# Shaping a minibinder for an aminotransferase surface

A protein surface that mixes charged side chains with small hydrophobic patches poses a chemical problem: a binder has to cover the greasy parts without stranding polar groups away from water. This run took on such a site in an aminotransferase class V domain-containing protein from the FCB group of bacteria, using a 64-residue minibinder. The structures and binding effects described here, however plausible, were computed and not measured.

Target sequence: MDIDAVRAQIPLTTDCLYFNTGGISPAVNAVTDCLVQEAQEISRNGPPLIMDNARYSDRLQSSRQRLADFCGVEANDLCLTHGVADGVTTVFNGIDWRSGDELLLTDEEHPAVKIPAERLGASHGVQVRFLPIHGSEEEILQRLDSMLTTRTRLLALSHVTTDTGTRLPAKAIVDRAHAASIPVLFDGAQSLGQFPVNVAEMGADFYSLLVYKWLYGPYTAGALYVERSWQQRLRVMPSSANYFGREGARRFEFATVPPSYYHASAAGLDYIDGLGIDNIQRYVADLSTQTRSALAAIPGVSIENPADPGMCTGVVTFRADGVEGPQISTELRNRRIITRPTGLKFSGVRVSISFFTTPAEVDSLVGAVADIVAAGA

Starting binder: GLSEEQIKKNNREFDDLFGILLEEYGDFISDEDHIELFKVKKEYKKTGDFEKSINKLAKIYNKV

Structure prediction before any mutation:
Amino acid sequence: MDIDAVRAQIPLTTDCLYFNTGGISPAVNAVTDCLVQEAQEISRNGPPLIMDNARYSDRLQSSRQRLADFCGVEANDLCLTHGVADGVTTVFNGIDWRSGDELLLTDEEHPAVKIPAERLGASHGVQVRFLPIHGSEEEILQRLDSMLTTRTRLLALSHVTTDTGTRLPAKAIVDRAHAASIPVLFDGAQSLGQFPVNVAEMGADFYSLLVYKWLYGPYTAGALYVERSWQQRLRVMPSSANYFGREGARRFEFATVPPSYYHASAAGLDYIDGLGIDNIQRYVADLSTQTRSALAAIPGVSIENPADPGMCTGVVTFRADGVEGPQISTELRNRRIITRPTGLKFSGVRVSISFFTTPAEVDSLVGAVADIVAAGA
Amino acid sequence: GLSEEQIKKNNREFDDLFGILLEEYGDFISDEDHIELFKVKKEYKKTGDFEKSINKLAKIYNKV
Repeated sequence: MDIDAVRAQIPLTTDCLYFNTGGISPAVNAVTDCLVQEAQEISRNGPPLIMDNARYSDRLQSSRQRLADFCGVEANDLCLTHGVADGVTTVFNGIDWRSGDELLLTDEEHPAVKIPAERLGASHGVQVRFLPIHGSEEEILQRLDSMLTTRTRLLALSHVTTDTGTRLPAKAIVDRAHAASIPVLFDGAQSLGQFPVNVAEMGADFYSLLVYKWLYGPYTAGALYVERSWQQRLRVMPSSANYFGREGARRFEFATVPPSYYHASAAGLDYIDGLGIDNIQRYVADLSTQTRSALAAIPGVSIENPADPGMCTGVVTFRADGVEGPQISTELRNRRIITRPTGLKFSGVRVSISFFTTPAEVDSLVGAVADIVAAGA
Repeated sequence: GLSEEQIKKNNREFDDLFGILLEEYGDFISDEDHIELFKVKKEYKKTGDFEKSINKLAKIYNKV
């Protein structure tokens, strides 16, 4: 990748050192230009009713197809959503739960998964259980085997976890769950755009995603993949005129969506494909490894990512003895270094290493962290 | 005091609101409120005072 050419398309890179892609991506010109152009078109020529309505509708469907192609699935297997929580809620409310049924989560799930799961407990008598994901892939899989029961109705987990950036052995997990006839729902918020993901090939039954992190799409937009056999088995609740007569996963769409967001998302996917997801993966893996090593060398700093590099991603997470994560993040922002406080189980800082991040920016981050930690800020 | 069942419910409700603020709304709250978020969590773990702690989180939540 030509890093200078890449950064030229991301104006924010001239204004700050941005390490928060895992929260919300910076704007890329291809996405922004699409959004601006469409807003100007509506202003000049009116809403779709006045314009060629068929052309606007056709473009939404081609954008759906573009996202499906990126994920390795069919367009009719995608339900357009506002983000991961919509997709998760759709699956949870669509399953015919019985009291005492088990829902297995990991112990590192985002509130977008954890809170809807707890509501099932309150409303349907569902037992929510938590799979510890510390340690090696083999240890995780062994715990999974021991926790699956005849009452387990769904396994729901992050493909890459939000706090520790742990990439789970998704295919192996699906194989284990499917051997027990248990469907699997993935939260893909931190995975898509970091490394190649083929949702159908991994065997996911459901995959909830958003476009505004590692895919550089507009905030907020997302989609839910529903495997074909599940499209008739999930209940549609609630329904509207948009869902009447719909085929496939589109049956689960609650209402109209902002089409320009999906047009712009398709432009972002074209930009990502132009860089090459394999190139992105290699660059991010190399630079994030250097970042973890450099941070770990700072006295008092602990890395919260997995020890196995094969389980690590561009999400780098650390904490420091005697300094709270939000305090570190605040001091970094004062130096125009943008990170995110993190830790449901610790007080730390999350650093997103992206395809536009430079080694010089990492050096600046590490130096600033060393100064902040030494001062005991 | 409180039953073991009520303490578990309180802890879950606190953790949920903390998680929403940190993970869902984390890009939309101020640096000061991020510091307050973690300060309140630390105080709650120490004191067990649910009403005081949840009200402090709610003040942040009402801004978003």

The binder met the target with its first helix, a loop and its second helix. Each candidate made one change to the reference, meaning the best design so far.

## 1. Phe28Trp

Our calculations indicated that Phe28Trp was neutral toward complex formation. In the binder's loop, Phe28 rested against the target's Ile24 and Tyr219. Tryptophan kept both contacts and added a hydrogen bond to Tyr219, which may have done little more than replace one to water. The reference kept phenylalanine.

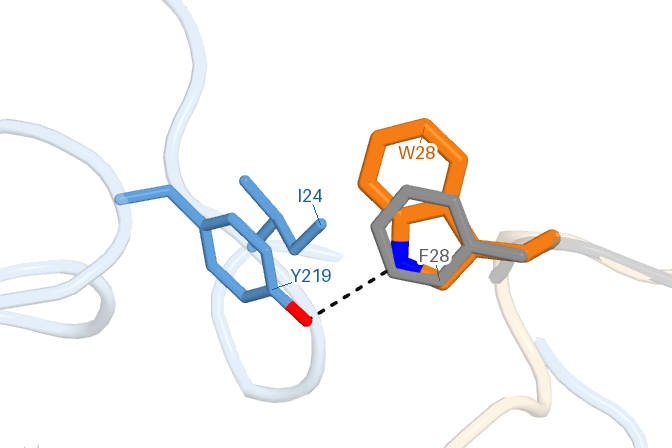
Phe28Trp beside the target's Ile24 and Tyr219, with the old side chain in gray, the new one in orange and target residues in blue. Each close-up shows one of several predicted models, with close polar atoms joined by dashes; a bond that most other predictions lack is treated as absent in the text.

## 2. Glu23Pro

Glu23Pro in the binder's first helix likely made a far poorer binder than the reference. Glutamate had lain against the target's His110 and Pro111, hydrogen-bonded to Thr162, and held Arg340 through a salt bridge and a backbone hydrogen bond, although it also sat near the like-charged Asp163. The proline variant could not be placed reliably on the target. Proline lacks the amide hydrogen that helices depend on, so it may have distorted this stretch.

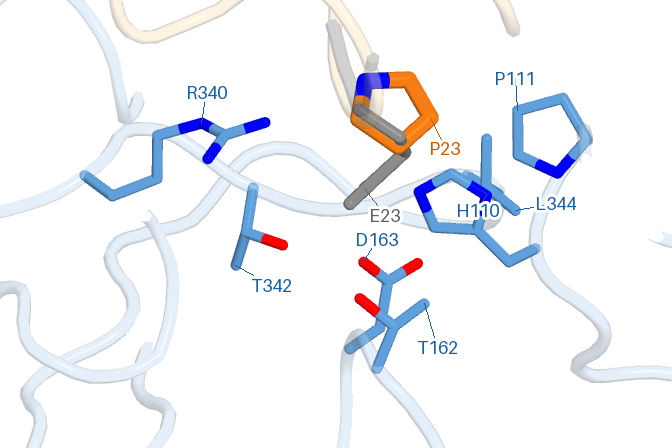
Glu23Pro with the target's His110, Pro111, Thr162, Asp163 and Arg340.

## 3. Asp27Leu

One would expect the Asp27Leu variant to bind much more weakly than the reference. From the binder's loop, aspartate formed a salt bridge with the target's Arg340, hydrogen-bonded to Asn20, and touched Gly23 and Ile24. Leucine, similar in shape but nonpolar, kept only Ile24. The binder's Phe28 also lost its packing and Glu23 its backbone bond to Arg340, suggesting that the carboxylate anchored the whole loop.

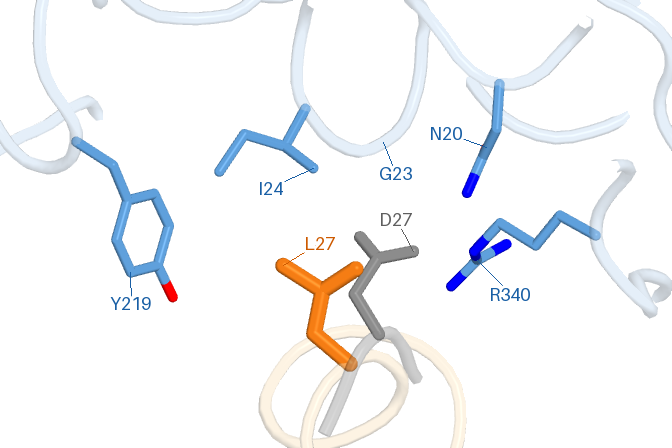
Asp27Leu with the target's Asn20, Gly23, Ile24, Tyr219 and Arg340.

## 4. Phe18Ile

The calculations indicated that Phe18Ile disfavored complex formation. Phenylalanine reached from the first helix to the target's Leu344, which the shorter, branched isoleucine only grazed. The binder's Glu23 and Lys41 gained hydrogen bonds involving backbone atoms, but these apparently did not make up for the loss of the ring.

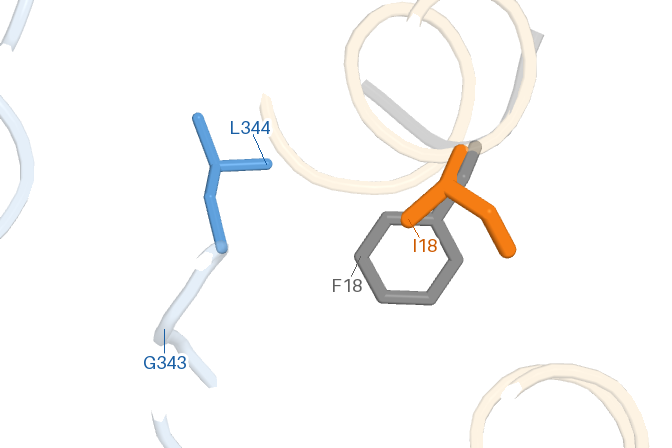
Phe18Ile near the target's Gly343 and Leu344.

## 5. Leu22Tyr

With Leu22Tyr, the binder was likely far poorer than the reference. Leucine, in the first helix, lay along the target's Pro341, Thr342 and Gly343, with its backbone bonded to Arg340. Tyrosine kept that bond and added hydrogen bonds to Asp163 and the Leu344 backbone, but left Pro341. Meanwhile, the binder's Phe18 and Lys41 both lost hold of Leu344. The larger, more polar side chain probably disturbed a close fit.

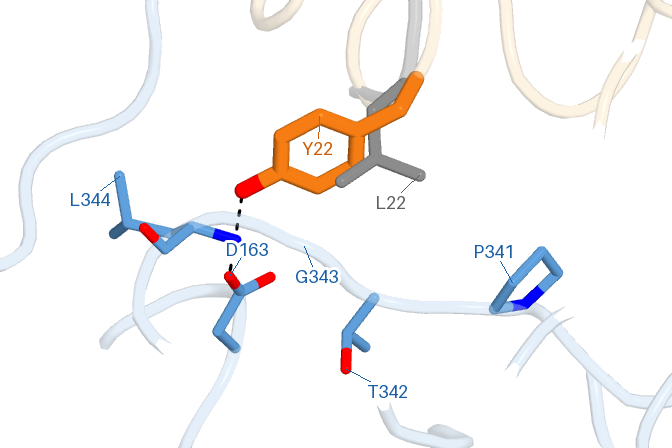
Leu22Tyr with the target's Asp163 and the stretch from Pro341 to Leu344.

## 6. Ile20Val

One would expect the Ile20Val variant to bind more tightly than the reference. Isoleucine in the first helix leaned on the target's Ile115, whereas valine, one carbon smaller, only brushed Ile115 and Pro111. The binder's Glu24 now reached the target's His110, so trimming the side chain may have let the helix settle more comfortably. Val20 was carried forward in the new reference.

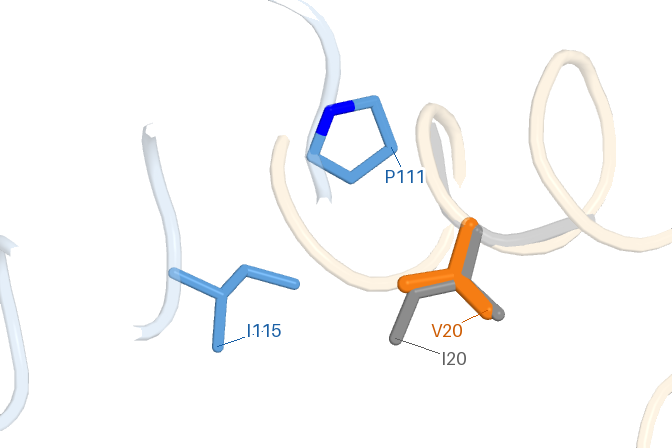
Ile20Val beside the target's Pro111 and Ile115.

## 7. Leu22Asp

Our calculations indicated that Leu22Asp strongly disfavored complex formation. Aspartate kept the backbone bond to the target's Arg340 and added a hydrogen bond to the Gly343 backbone, but gave up leucine's packing against Thr342 and Gly343. The binder's Phe18 slipped off the target's Leu344, and its Asp27 off Gly23 and Ile24. Pulling a charge out of water here was probably costly. As with tyrosine, extra hydrogen bonding seemed no substitute for leucine's fit.

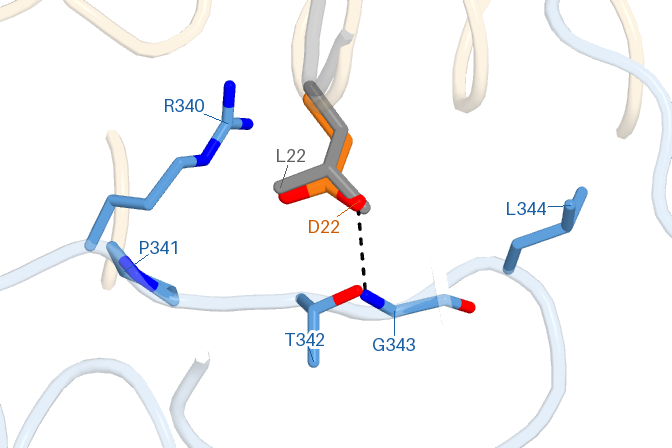
Leu22Asp with the target's residues from Arg340 to Leu344.

## 8. Glu24Lys

Glu24Lys in the binder likely gave a poorer partner than the reference. This first-helix glutamate rested on the target's His110, which lysine scarcely reached, and the binder's Asp27 lost contact with the target's Gly23 and Ile24. An acid may suit the histidine better than a base does, although no salt bridge was seen.

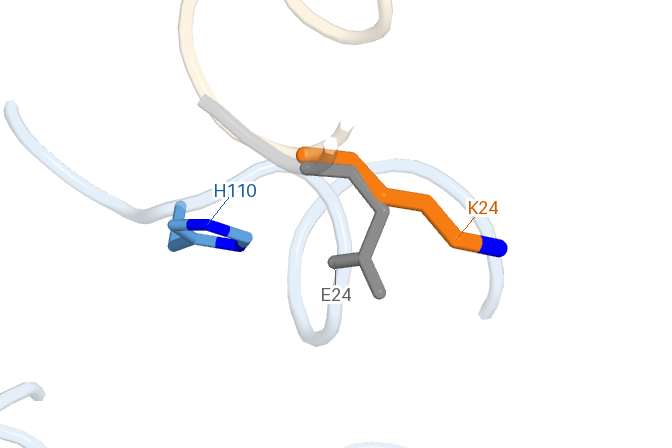
Glu24Lys next to the target's His110.

## 9. Glu23Phe

One would expect the Glu23Phe variant to hold the target more tightly than the reference did. Phenylalanine gave up glutamate's hydrogen bond to the target's Thr162 and both links to Arg340, and instead nestled among His110, Pro111, Thr162, Asp163 and Leu344. Filling this spot with a neutral ring, while removing the repulsion from Asp163, plausibly outweighed the lost salt bridge.

Nearby, the binder's Val20 settled onto the target's Pro111, Phe38 reached Thr342 and Lys41 bonded to the Gly343 backbone, though Leu22 lost contact with Gly343. Phe23 joined Val20 in the reference.

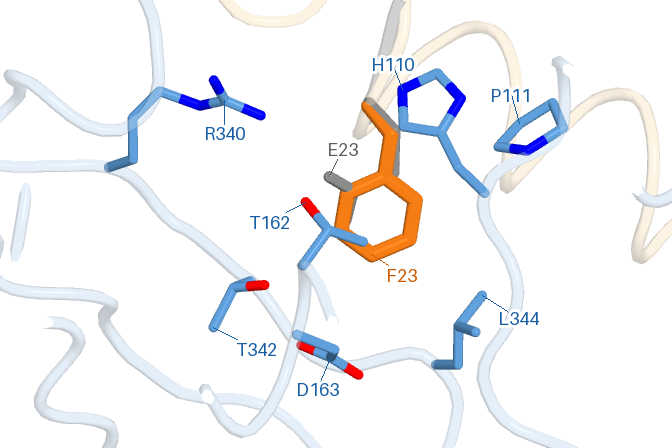
Glu23Phe among the target's His110, Pro111, Thr162, Asp163, Arg340 and Leu344.

## 10. Phe28Tyr

The calculations indicated that Phe28Tyr worked against complex formation. Adding a hydroxyl cost this loop residue its contact with the target's Ile24 and left only a glancing one with Tyr219. Since the larger tryptophan had been tolerated earlier, bulk alone was an unlikely cause. A polar group at the ring's tip may have prevented it from seating.

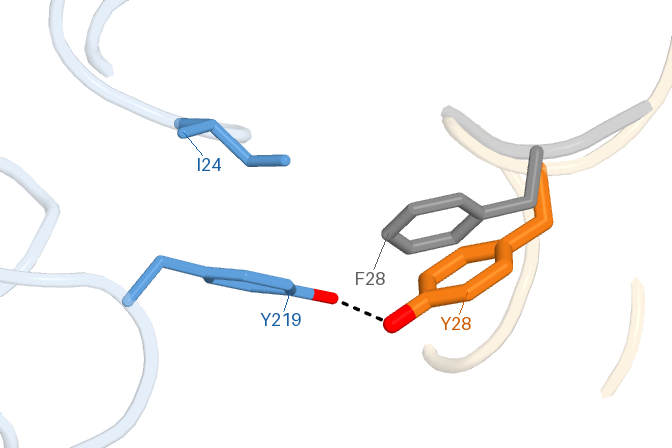
Phe28Tyr beside the target's Ile24 and Tyr219.

## 11. Phe18Gln

Phe18Gln likely made the binder poorer than the reference. By now Phe18 only skimmed the target's Gly343 and Leu344, and glutamine made no lasting contact at all. So small a difference in contacts did not fully explain the result. The ring may also have supported the binder's own fold.

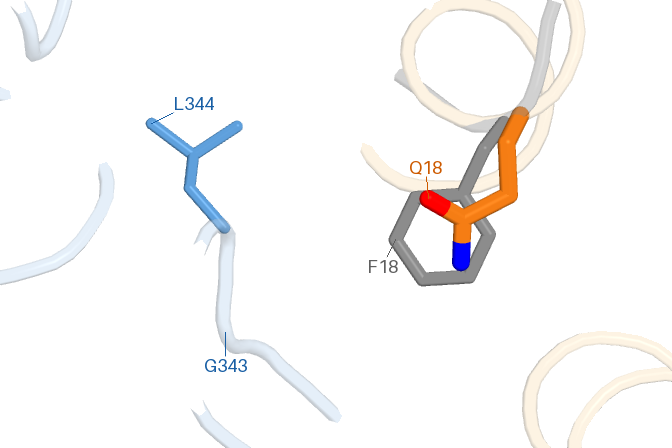
Phe18Gln near the target's Gly343 and Leu344.

## 12. Phe23Pro

One would expect the Phe23Pro variant to bind far more weakly than the reference. Proline still touched the target's His110, Pro111 and Leu344, and regained the backbone bond to Arg340, but no longer reached Thr162 or Asp163. The binder's Leu22 gained some packing, while Phe38 and Lys41 lost their recently acquired contacts. As before, proline probably strained the helix, and it filled less space than phenylalanine.

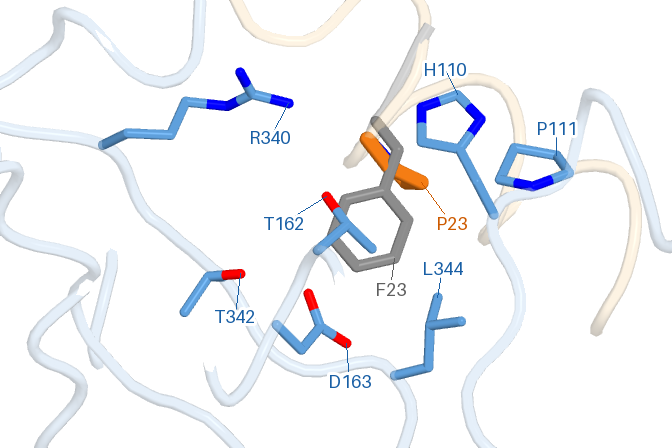
Phe23Pro with the target's His110, Pro111, Thr162, Asp163, Arg340 and Leu344.

## 13. Phe18Trp

Our calculations indicated that Phe18Trp left complex formation about the same. Tryptophan grazed only the target's Gly343. The binder's Phe23 gained a backbone hydrogen bond to His110, while Lys41 lost its bond to Gly343. Set against isoleucine and glutamine, this suggested that an aromatic ring mattered more here than any particular contact. The reference retained Phe18.

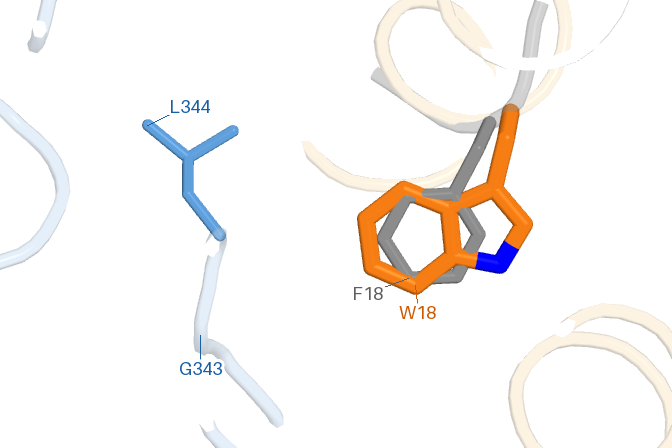
Phe18Trp near the target's Gly343 and Leu344.

## 14. Asp27Gly

With Asp27Gly, the binder was likely much poorer than the reference. Removing the side chain erased the salt bridge to the target's Arg340, the hydrogen bond to Asn20 and the packing on Gly23 and Ile24, leaving a faint touch on Arg340. The binder's Phe28 again came off the target's Ile24. With both leucine and glycine faring badly, the missing carboxylate was the simplest explanation.

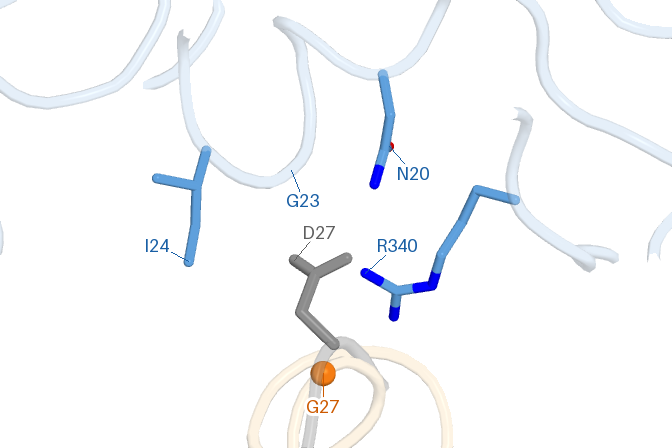
Asp27Gly with the target's Asn20, Gly23, Ile24 and Arg340.

## 15. Glu24Ile

One would expect the Glu24Ile variant to bind more weakly than the reference. Isoleucine kept the contact with the target's His110 and extended to Pro111, but the binder's Val20 lost Pro111 in exchange. Like lysine, it removed the acid and unsettled a neighbor, which hinted that glutamate helped this part of the helix sit well.

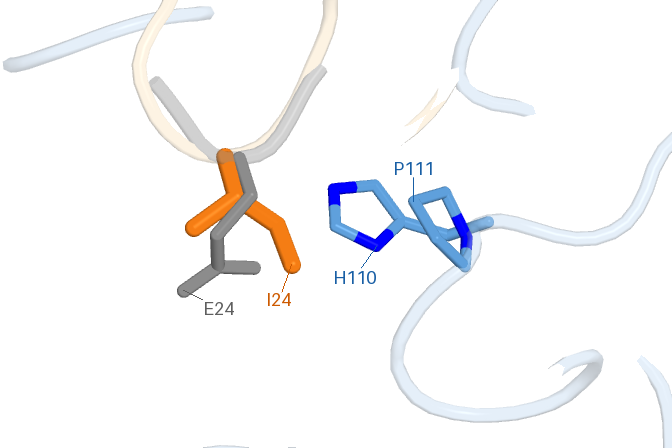
Glu24Ile beside the target's His110 and Pro111.

## What the target wants from a binder

The best design was candidate 9, carrying Ile20Val and Glu23Phe. It was predicted to bind better than the start, with a confidently modelled interface.

Final binder: GLSEEQIKKNNREFDDLFGVLLFEYGDFISDEDHIELFKVKKEYKKTGDFEKSINKLAKIYNKV

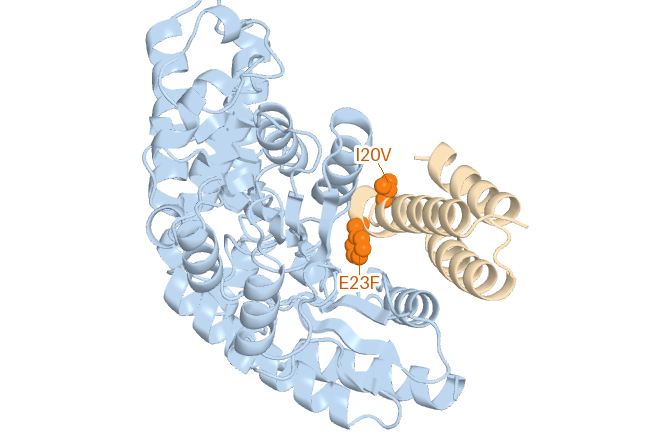
The final complex, with the target in pale blue, the binder in pale orange and the changed side chains as orange spheres.

The predictions favored a hydrophobic face on the binder's first helix: a small valine at 20 against the target's Pro111, leucine at 22 against Thr342, and phenylalanine at 23 between His110, Asp163 and Leu344. Flanking these, they favored an aromatic ring at binder position 18 and glutamate at 24. In the loop, they favored aspartate at 27 to engage the target's Arg340 and Asn20, followed by phenylalanine or tryptophan at 28 over Ile24 and Tyr219.

The rest of the modelled interface went untested. It included salt bridges from the binder's Asp16, Asp31 and Lys42 to the target's Lys114, Arg333 and Glu324, respectively, and packing by the binder's Ile35 and Phe38 on Pro326.

The predictions argued against proline at 23, tyrosine or aspartate at 22, tyrosine at 28, and giving up the ring at 18 or the acids at 24 and 27. They did not reward extra hydrogen bonds that came at the expense of a good fit.